A lysine on one of the target's helices was the hub of this site: the starting binder laid hydrophobic side chains against it and hydrogen-bonded to it through its backbone. The target was the molybdate ABC transporter substrate-binding protein from Agrobacterium, and the binder was a 72-residue miniprotein. Nothing was measured in the lab, so every structure and every effect described here came from a computational prediction.

Target sequence: MAISKIRLMSTLGVLAPLRERILPEYERSRGISLDVMFNPTNVLADRVDAGERFDVIIAISDMVRGLANKGILSVRSICDLASTTVGLAKAAGSPGVTINSEQEFISCMLSARSIVFSQTGASGVFFRTLIERLGIAEQVLAKAKIIPQGLTAEHILTGEVEFAVQQMSELLAVSGVDVIGPFPAELNHTTIFTASAFAEQEDSEVVADFLEFITSNFARKSYLAGGLDVPGGVVGAGAV

Starting binder: MSEEEIKEKLYEMQFLLMNGEKDKFAERLMELTDEELKEFAKHKHEMYKAIAILKAAGYKSYNYSDGEYLVR

The two are predicted to dock like this:
């Protein structure tokens, strides 16, 4: 006898809370199987553009809303889950550093021996733009390790780099590193993670139940445990 | 519990996260009441800044529940 299955594609930004708590609890409590793909936003976009369809997508808000405007995703199913900002991590036990102001951030970037960031991920694209705007790109890029995919903070664990840049949720997904914190608010960028059903699943009761579960109080705790913000003041269609 | 006692508990919890002890952090977070969770969400960015300063000054942990508070 076949159990209902939900096919989910998701960005990496919510990987930890989904994989560690939310998805296992949903499967356990509902007896529904999940088939989950985690990829960077650009890979998700490419697959959808190539004609792939899933039941649910979780991605950055602009992508989800753009696909909904094209009729690929259900407009009425759109819900914001969590948000994050870009941050910095270092090796556990290495000397403490503050980045609480633009000046402290610039000093940290210039004095760093090496920095890793993502080539194509939203945090890496943002970081590259930021260091150009601050006038320090030449110095920072000269000592940068730029990775095509994966979690930047894992390269701290190998001893390859002193600092890692990524979304706060992605930095916190790596055990054993010290997360210094988000970039100064005046410099930073907020990424909102948003879910929707694919248009063909708009009327599916099981998909609607899943969307309700990933916006539940249990899910909210799970996002916060993963280092994400729960946007009570940043509301989509439904307040949390 | 007073508002001050809630903040002390939350700082202890946030220090765990920033030290890379995410499993202990998650355990504490999942046990929060709805009011404590609301306070955490409201103050977490302030706590990142404050704890980074404390860690730069050489403090390694914040042990409110043990009565030791800031530990070097």
């Amino acid at each position: 006898m076949a159990i209902s299955k939900i096919r989910l594609m998701s960005t990496l930004g919510v990987l930890a809370p989904l994989r560690e708590r939310i998805l296992p609890e949903y499967e356990r409590s509902r007896g529904i199987s999940l088939d989950v793909m985690f990829n960077p936003t650009n890979v998700l976009a490419d697959r959808v553009d190539a004609g792939e369809r899933f039941d649910v997508i979780i991605a950055i808000s602009d992508m989800v809303r753009g696909l909904a405007n094209k009729g690929i995703l259900s407009v009425r199913s759109i819900c914001d889950l969590a948000s994050t900002t870009v941050g910095l991590a270092k090796a556990a036990g290495s000397p403490g550093v503050t980045i609480n102001s633009e000046q402290e951030f610039i000093s940290c970037m210039l004095s760093a021996r090496s920095i890793v960031f993502s080539q194509t991920g939203a945090s890496g694209v943002f970081f590259r733009t930021l260091i150009e705007r601050l006038g320090i790109a030449e110095q920072v890029l000269a000592k940068a390790k730029i990775i095509p995919q994966g979690l930047t903070a894992e390269h701290i664990l190998t001893g390859e780099v002193e600092f890692a840049v990524q979304q706060m949720s992605e930095l916190l997904a790596v055990s054993g590193v010290d997360v210094i914190g988000p970039f100064p608010a005046e410099l930073n960028h907020t990424t909102i993670f948003t879910a929707s059903a694919f248009a063909e699943q708009e009327d599916s009761e099981v998909v609607a139940d899943f969307l309700e579960f990933i916006t539940s109080n249990f899910a909210r705790k799970s996002y916060l445990a993963g280092g994400l913000d729960v946007p009570g003041g940043v509301v989509g269609a439904g307040a949390v | 519990m007073s508002e001050e006692e809630i903040k002390e508990k939350l700082y202890e919890m946030q220090f765990l996260l920033m030290n890379g002890e995410k499993d202990k952090f998650a355990e504490r977070l999942m046990e929060l009441t709805d009011e404590e969770l609301k306070e955490f969400a409201k103050h977490k960015h302030e706590m990142y800044k404050a704890i980074a300063i404390l860690k730069a000054a050489g403090y390694k942990s914040y042990n409110y529940s043990d009565g030791e508070y800031l530990v070097r």

That lysine, K221, lay beside L224 and A225, facing the binder's second and third helices. The binder also reached the target's L172, the strand around D178, and the loop carrying N100.

## Design 1: F40L

F40, in the binder's third helix, rested against the target's L224. The F40L variant was predicted to be a much weaker binder than the starting design. It could not be placed reliably on the target, perhaps because leucine cannot fill the space of the aromatic ring.

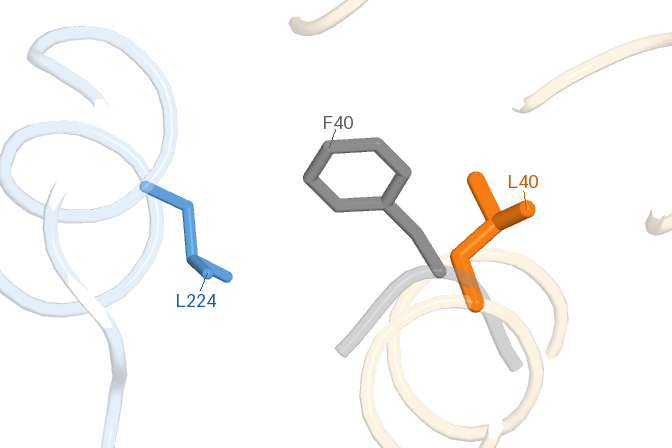
F40L laid onto the earlier pose near the target's L224, with the old side chain gray, the new one orange and target residues blue. The close-ups each come from a single predicted structure, whose polar contacts are dashed; some don't hold up in repeat predictions, and the text doesn't count them.

## Design 2: F25Y, K44L, H45D, A50G

The binder's F25 lay against the target's A225, while K44 formed a salt bridge with D229 and hydrogen-bonded to the L228 backbone. H45 grazed P182, and A50 had no consistent partner. Together, these substitutions were predicted to be highly detrimental to binding.

Y25 and L44 only brushed L224, and the binder lost L17's contact with the target's L172 and K49's backbone bond to N100. Those losses may explain the drop, but no single substitution could be blamed.

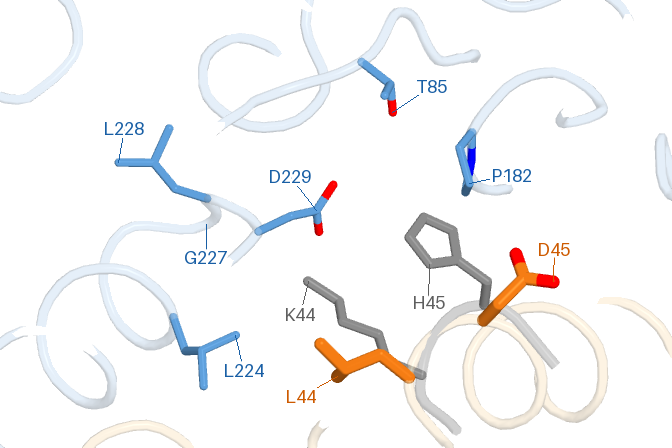
K44L and H45D, with the target's P182, L224, L228 and D229.

## Design 3: K22N

K22, in the binder's second helix, lightly touched the target's L172, A173 and S175. The predicted verdict on K22N was that binding worsened sharply. No dependable binding mode emerged, a larger effect than such faint contacts could explain.

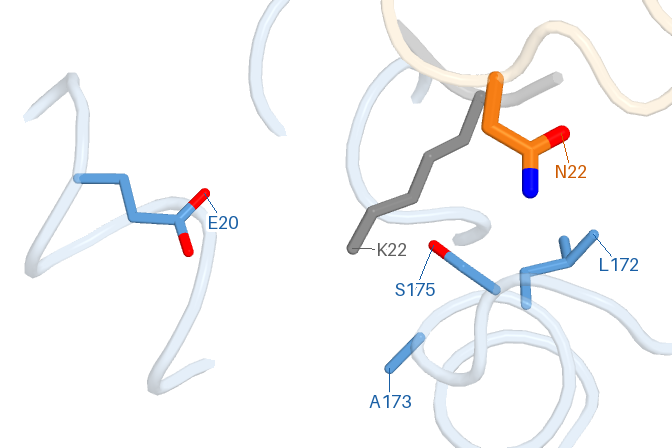
K22N, with the target's E20, L172, A173 and S175.

## Design 4: A56Y

A56, in the binder's third helix, skimmed the target's loop at G96, V97 and T98. The prediction placed A56Y far below the starting design. The binder's position became uncertain, possibly because a tyrosine ring had no room so near the loop.

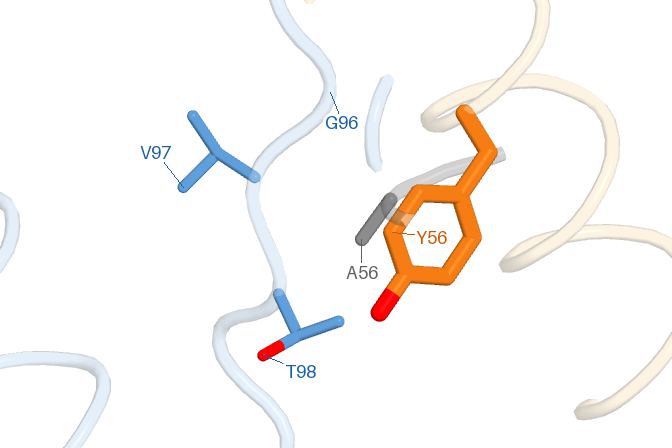
A56Y laid onto the earlier pose, beside the target's G96, V97 and T98.

## Design 5: G20F, A26M, L37I, F40P

The binder's G20 sat close to the target's G176 and V177, and A26 close to R21 and A225. L37 leaned on K221 and L224, and F40 on L224. With all four replaced, the modelled interface bound far worse and had no trustworthy arrangement. Proline in a helix and the loss of a loop glycine were both plausible causes, though neither was tested alone.

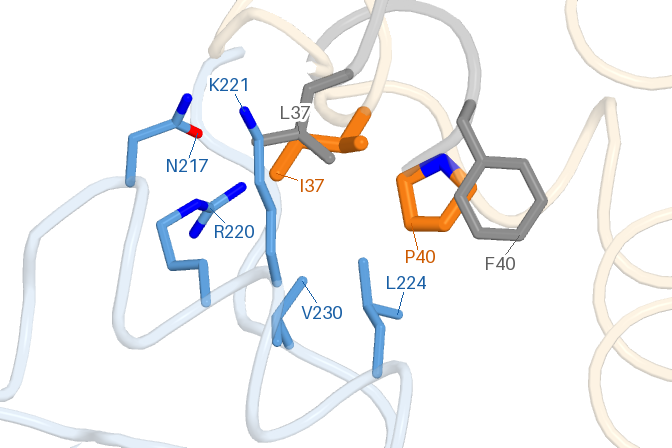
L37I and F40P, with the target's N217, R220, K221, L224 and V230.

## Design 6: L29I

L29, in the binder's second helix, nestled against the target's K221, L224 and A225. The L29I variant was predicted to be a stronger binder and became the best design so far.

Isoleucine kept L224 and A225 but gave up K221, and the binder's K22 settled against A173. Branching nearer the backbone may have seated the helix better while keeping the contact hydrophobic.

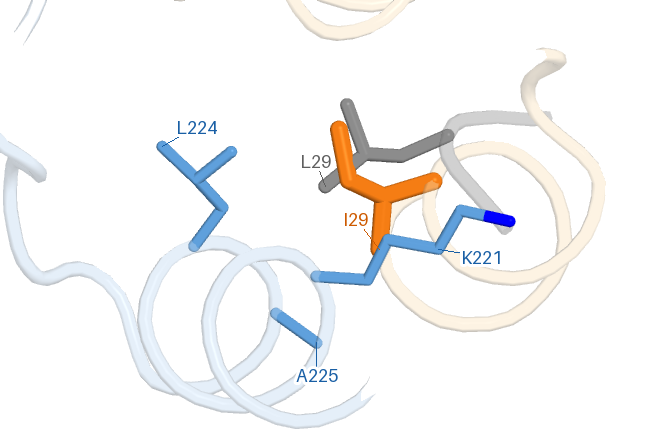
L29I, with the target's K221, L224 and A225.

## Design 7: G67F

G67, in a binder loop, had no lasting contact with the target. Relative to the best design so far, G67F was predicted to be detrimental to binding.

Phenylalanine found no partner either, yet the binder's G20 lost its backbone hydrogen bonds to the target's G176 and V177. The effect was presumably indirect, perhaps through a change in the binder's fold.

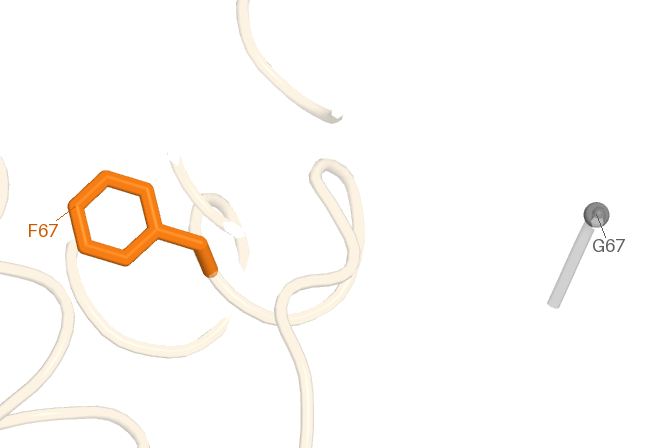
G67F with the old binder laid onto the new pose, and no target residue near enough to draw.

## Design 8: M18S, I29V, K44R, Y48Q

The binder's M18 shared a backbone hydrogen bond with the target's V179, and I29 covered L224 and A225. K44 held D229 and the L228 backbone, while Y48 lay across M168, G181 and P182. The computed verdict on this set was that binding worsened.

V29 and R44 preserved their predecessors' contacts, and the binder's H45 and A52 gained contacts with D229 and T98, respectively. However, S18 lost the V179 bond and Q48 merely grazed the surface tyrosine had covered, either of which might have outweighed the gains.

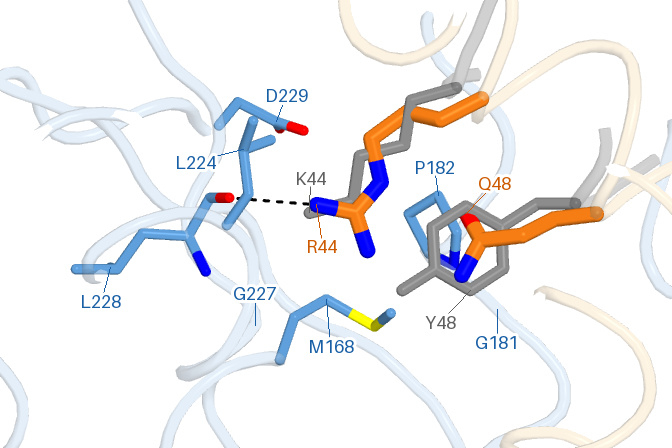
K44R and Y48Q, with the target's M168, G181, P182, L224, L228 and D229.

## Design 9: M18L

M18, in the binder's first helix, bonded backbone to backbone with the target's V179. The prediction put M18L below the best design so far.

Leucine pressed against V179, but the hydrogen bond disappeared, as did those from the binder's G20 to G176 and V177. The side chain here probably helped align the neighboring backbone with the target.

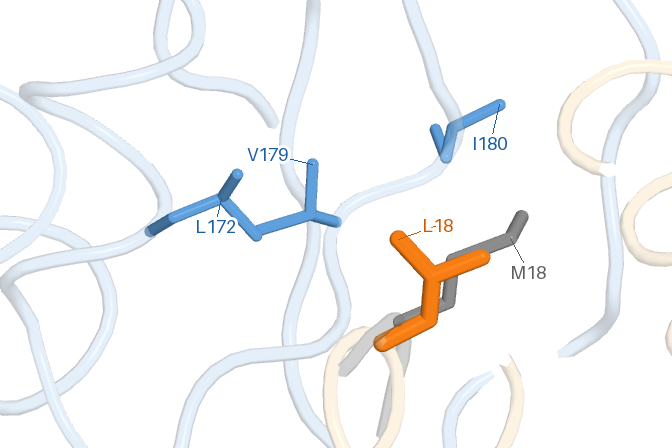
M18L, with the target's L172, V179 and I180.

## Design 10: F25Y, L32M, A52E, A56T

The binder's F25 contacted the target's A225, and the L32 backbone hydrogen-bonded to K221. A52 brushed V97, T98 and I180, and A56 now rested on G96. This variant's interface was predicted to bind far worse.

Y25 and M32 kept the old contacts, T56 added V97, and E52 gained a salt bridge with K90 and a bond to the V97 backbone. The binder's K49, however, lost its backbone bond to N100. Larger residues may have displaced the third helix, but the contacts did not clearly account for so large a fall.

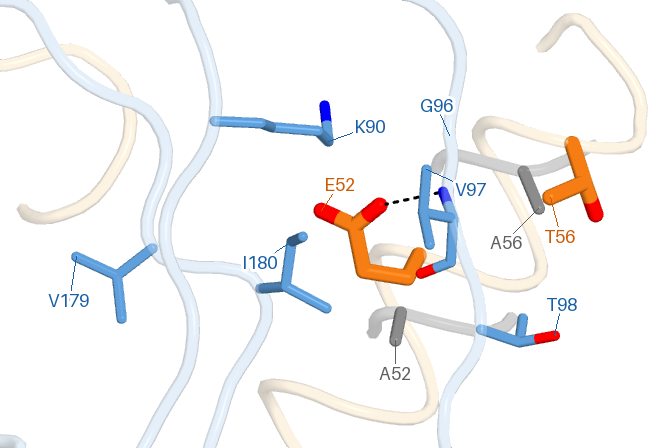
A52E and A56T, with the target's K90, G96, V97, T98 and I180.

## Design 11: K49L

K49, in the binder's third helix, lay against the target's N100 and bonded to it through its own backbone. The K49L variant was predicted to be a much weaker binder, with no convincing placement. Leucine could in principle make the same backbone bond, so lysine's long, charged side chain may have suited this polar spot better.

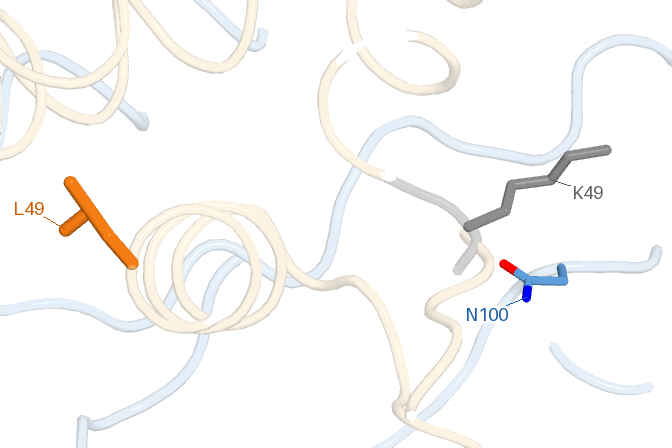
K49L laid onto the earlier pose, beside the target's N100.

## Design 12: M18F

The binder's M18 had its backbone paired with the target's V179. M18F was predicted to be strongly detrimental to binding.

Phenylalanine only skimmed D178, and the backbone bonds to V179, G176 and V177 were all lost. Serine and leucine had also broken the V179 bond, suggesting that methionine's long, flexible shape mattered more than hydrophobicity alone.

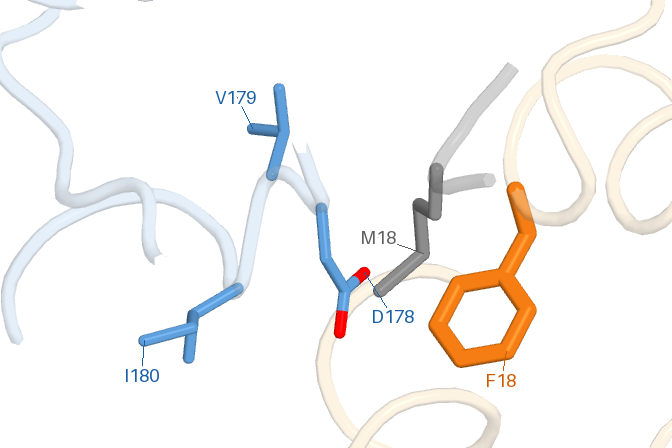
M18F, with the target's D178, V179 and I180.

## Design 13: K44S

K44, in the binder's third helix, engaged the target's D229 and the L228 backbone. By the computed verdict, K44S worsened binding greatly.

Serine still hydrogen-bonded to D229, but contacts were reshuffled: the binder's K22 and Y48 engaged L172, while L17 left it and the backbone bonds to V179 and G176 broke. So short a side chain may have let the binder shift.

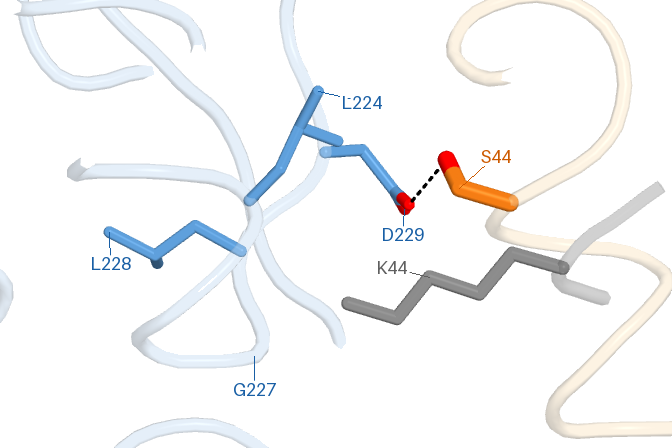
K44S, with the target's L224, G227, L228 and D229.

## Design 14: E31S, L32F, E35K, K55L

The binder's E31 and E35 had no regular target partners, the L32 backbone bonded to the target's K221, and K55 formed a salt bridge with D178. The prediction ranked this combination far below the best design so far and left its position unresolved. Leucine could not supply the salt bridge, though the other substitutions may also have contributed.

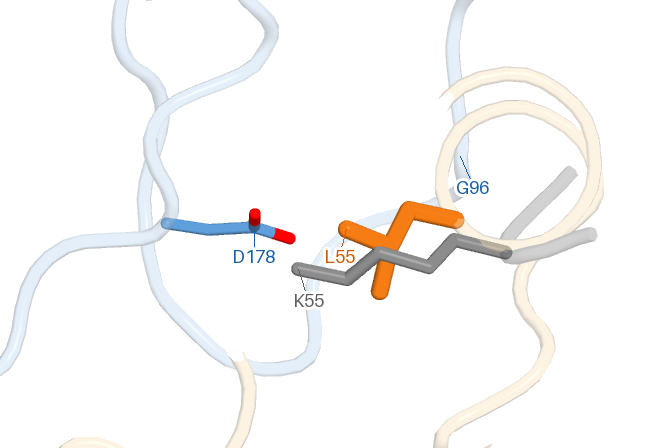
K55L laid onto the earlier pose, with the target's G96 and D178.

## Design 15: A26Q

A26, in the binder's second helix, made glancing contact with the target's R21 and A225. With A26Q, the modelled interface bound about the same, and the substitution was not kept.

Glutamine lay against A225 and hydrogen-bonded to its backbone, while the binder's K22 and F25 gained contact with L172. The new bond may have only repaid the cost of taking a polar group out of water.

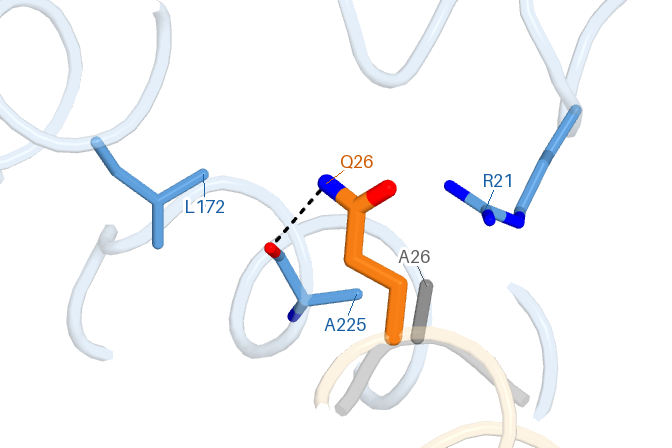
A26Q, with the target's R21, L172 and A225.

## Design 16: N19S, A41V, K44Q, V71M

The binder's N19 grazed the target's V177, and A41 grazed R220, V230 and G232. K44 held D229 and the L228 backbone, and V71 had no persistent target contact. This variant was predicted to be a stronger binder, and all four substitutions were kept.

V41 now fitted against V230 and G232, while S19 stayed peripheral and M71 found no partner. Q44 only brushed L224 and D229, but the binder's Y48 hydrogen-bonded to D229. Valine's fuller packing may have helped, though no substitution was isolated. The salt bridge at position 44 was evidently dispensable in this setting.

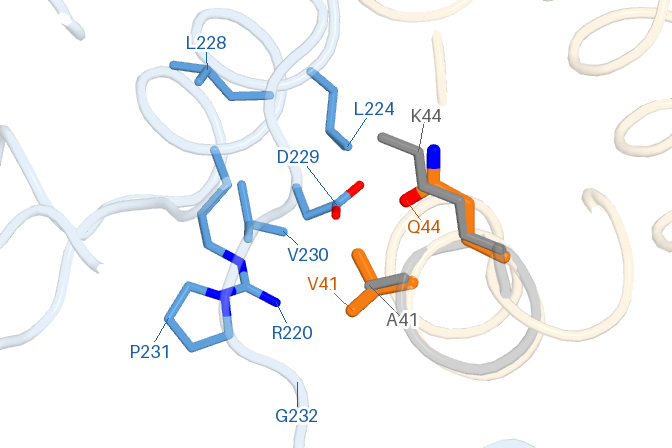
A41V and K44Q, with the target's R220, L224, D229, V230 and G232.

## What the target wants

The best design overall was design 16, carrying N19S, L29I, A41V, K44Q and V71M. Its modelled interface was confident, and it was predicted to bind far better than the start.

Final binder: MSEEEIKEKLYEMQFLLMSGEKDKFAERIMELTDEELKEFVKHQHEMYKAIAILKAAGYKSYNYSDGEYLMR

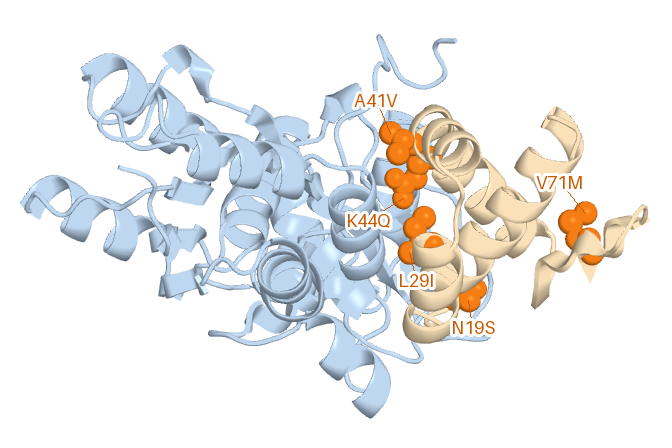
The final complex, with the target pale blue, the binder pale orange and the side chains changed from the start as orange spheres.

The predictions favored hydrophobic cover for the target's K221, L224 and A225, supplied by the binder's F25, I29, M30, L37 and F40. Isoleucine was preferred to leucine at position 29, and phenylalanine to leucine at 40. Nearby, the best design placed V41 against V230 and G232.

Around that core, they favored methionine at binder position 18, with backbone bonds from M18 and G20 to the target's V179 and V177, and lysine at 22 and 49. The best design also retained L17 on L172, Y48 across M168 and P182, and polar links from D34 to N217 and K55 to D178. Position 44 accepted glutamine alongside other substitutions, whereas serine alone fared badly.

The predictions argued against bulky rings at binder positions 18, 56 and 67, and against trusting added contacts that come at the cost of existing backbone hydrogen bonds.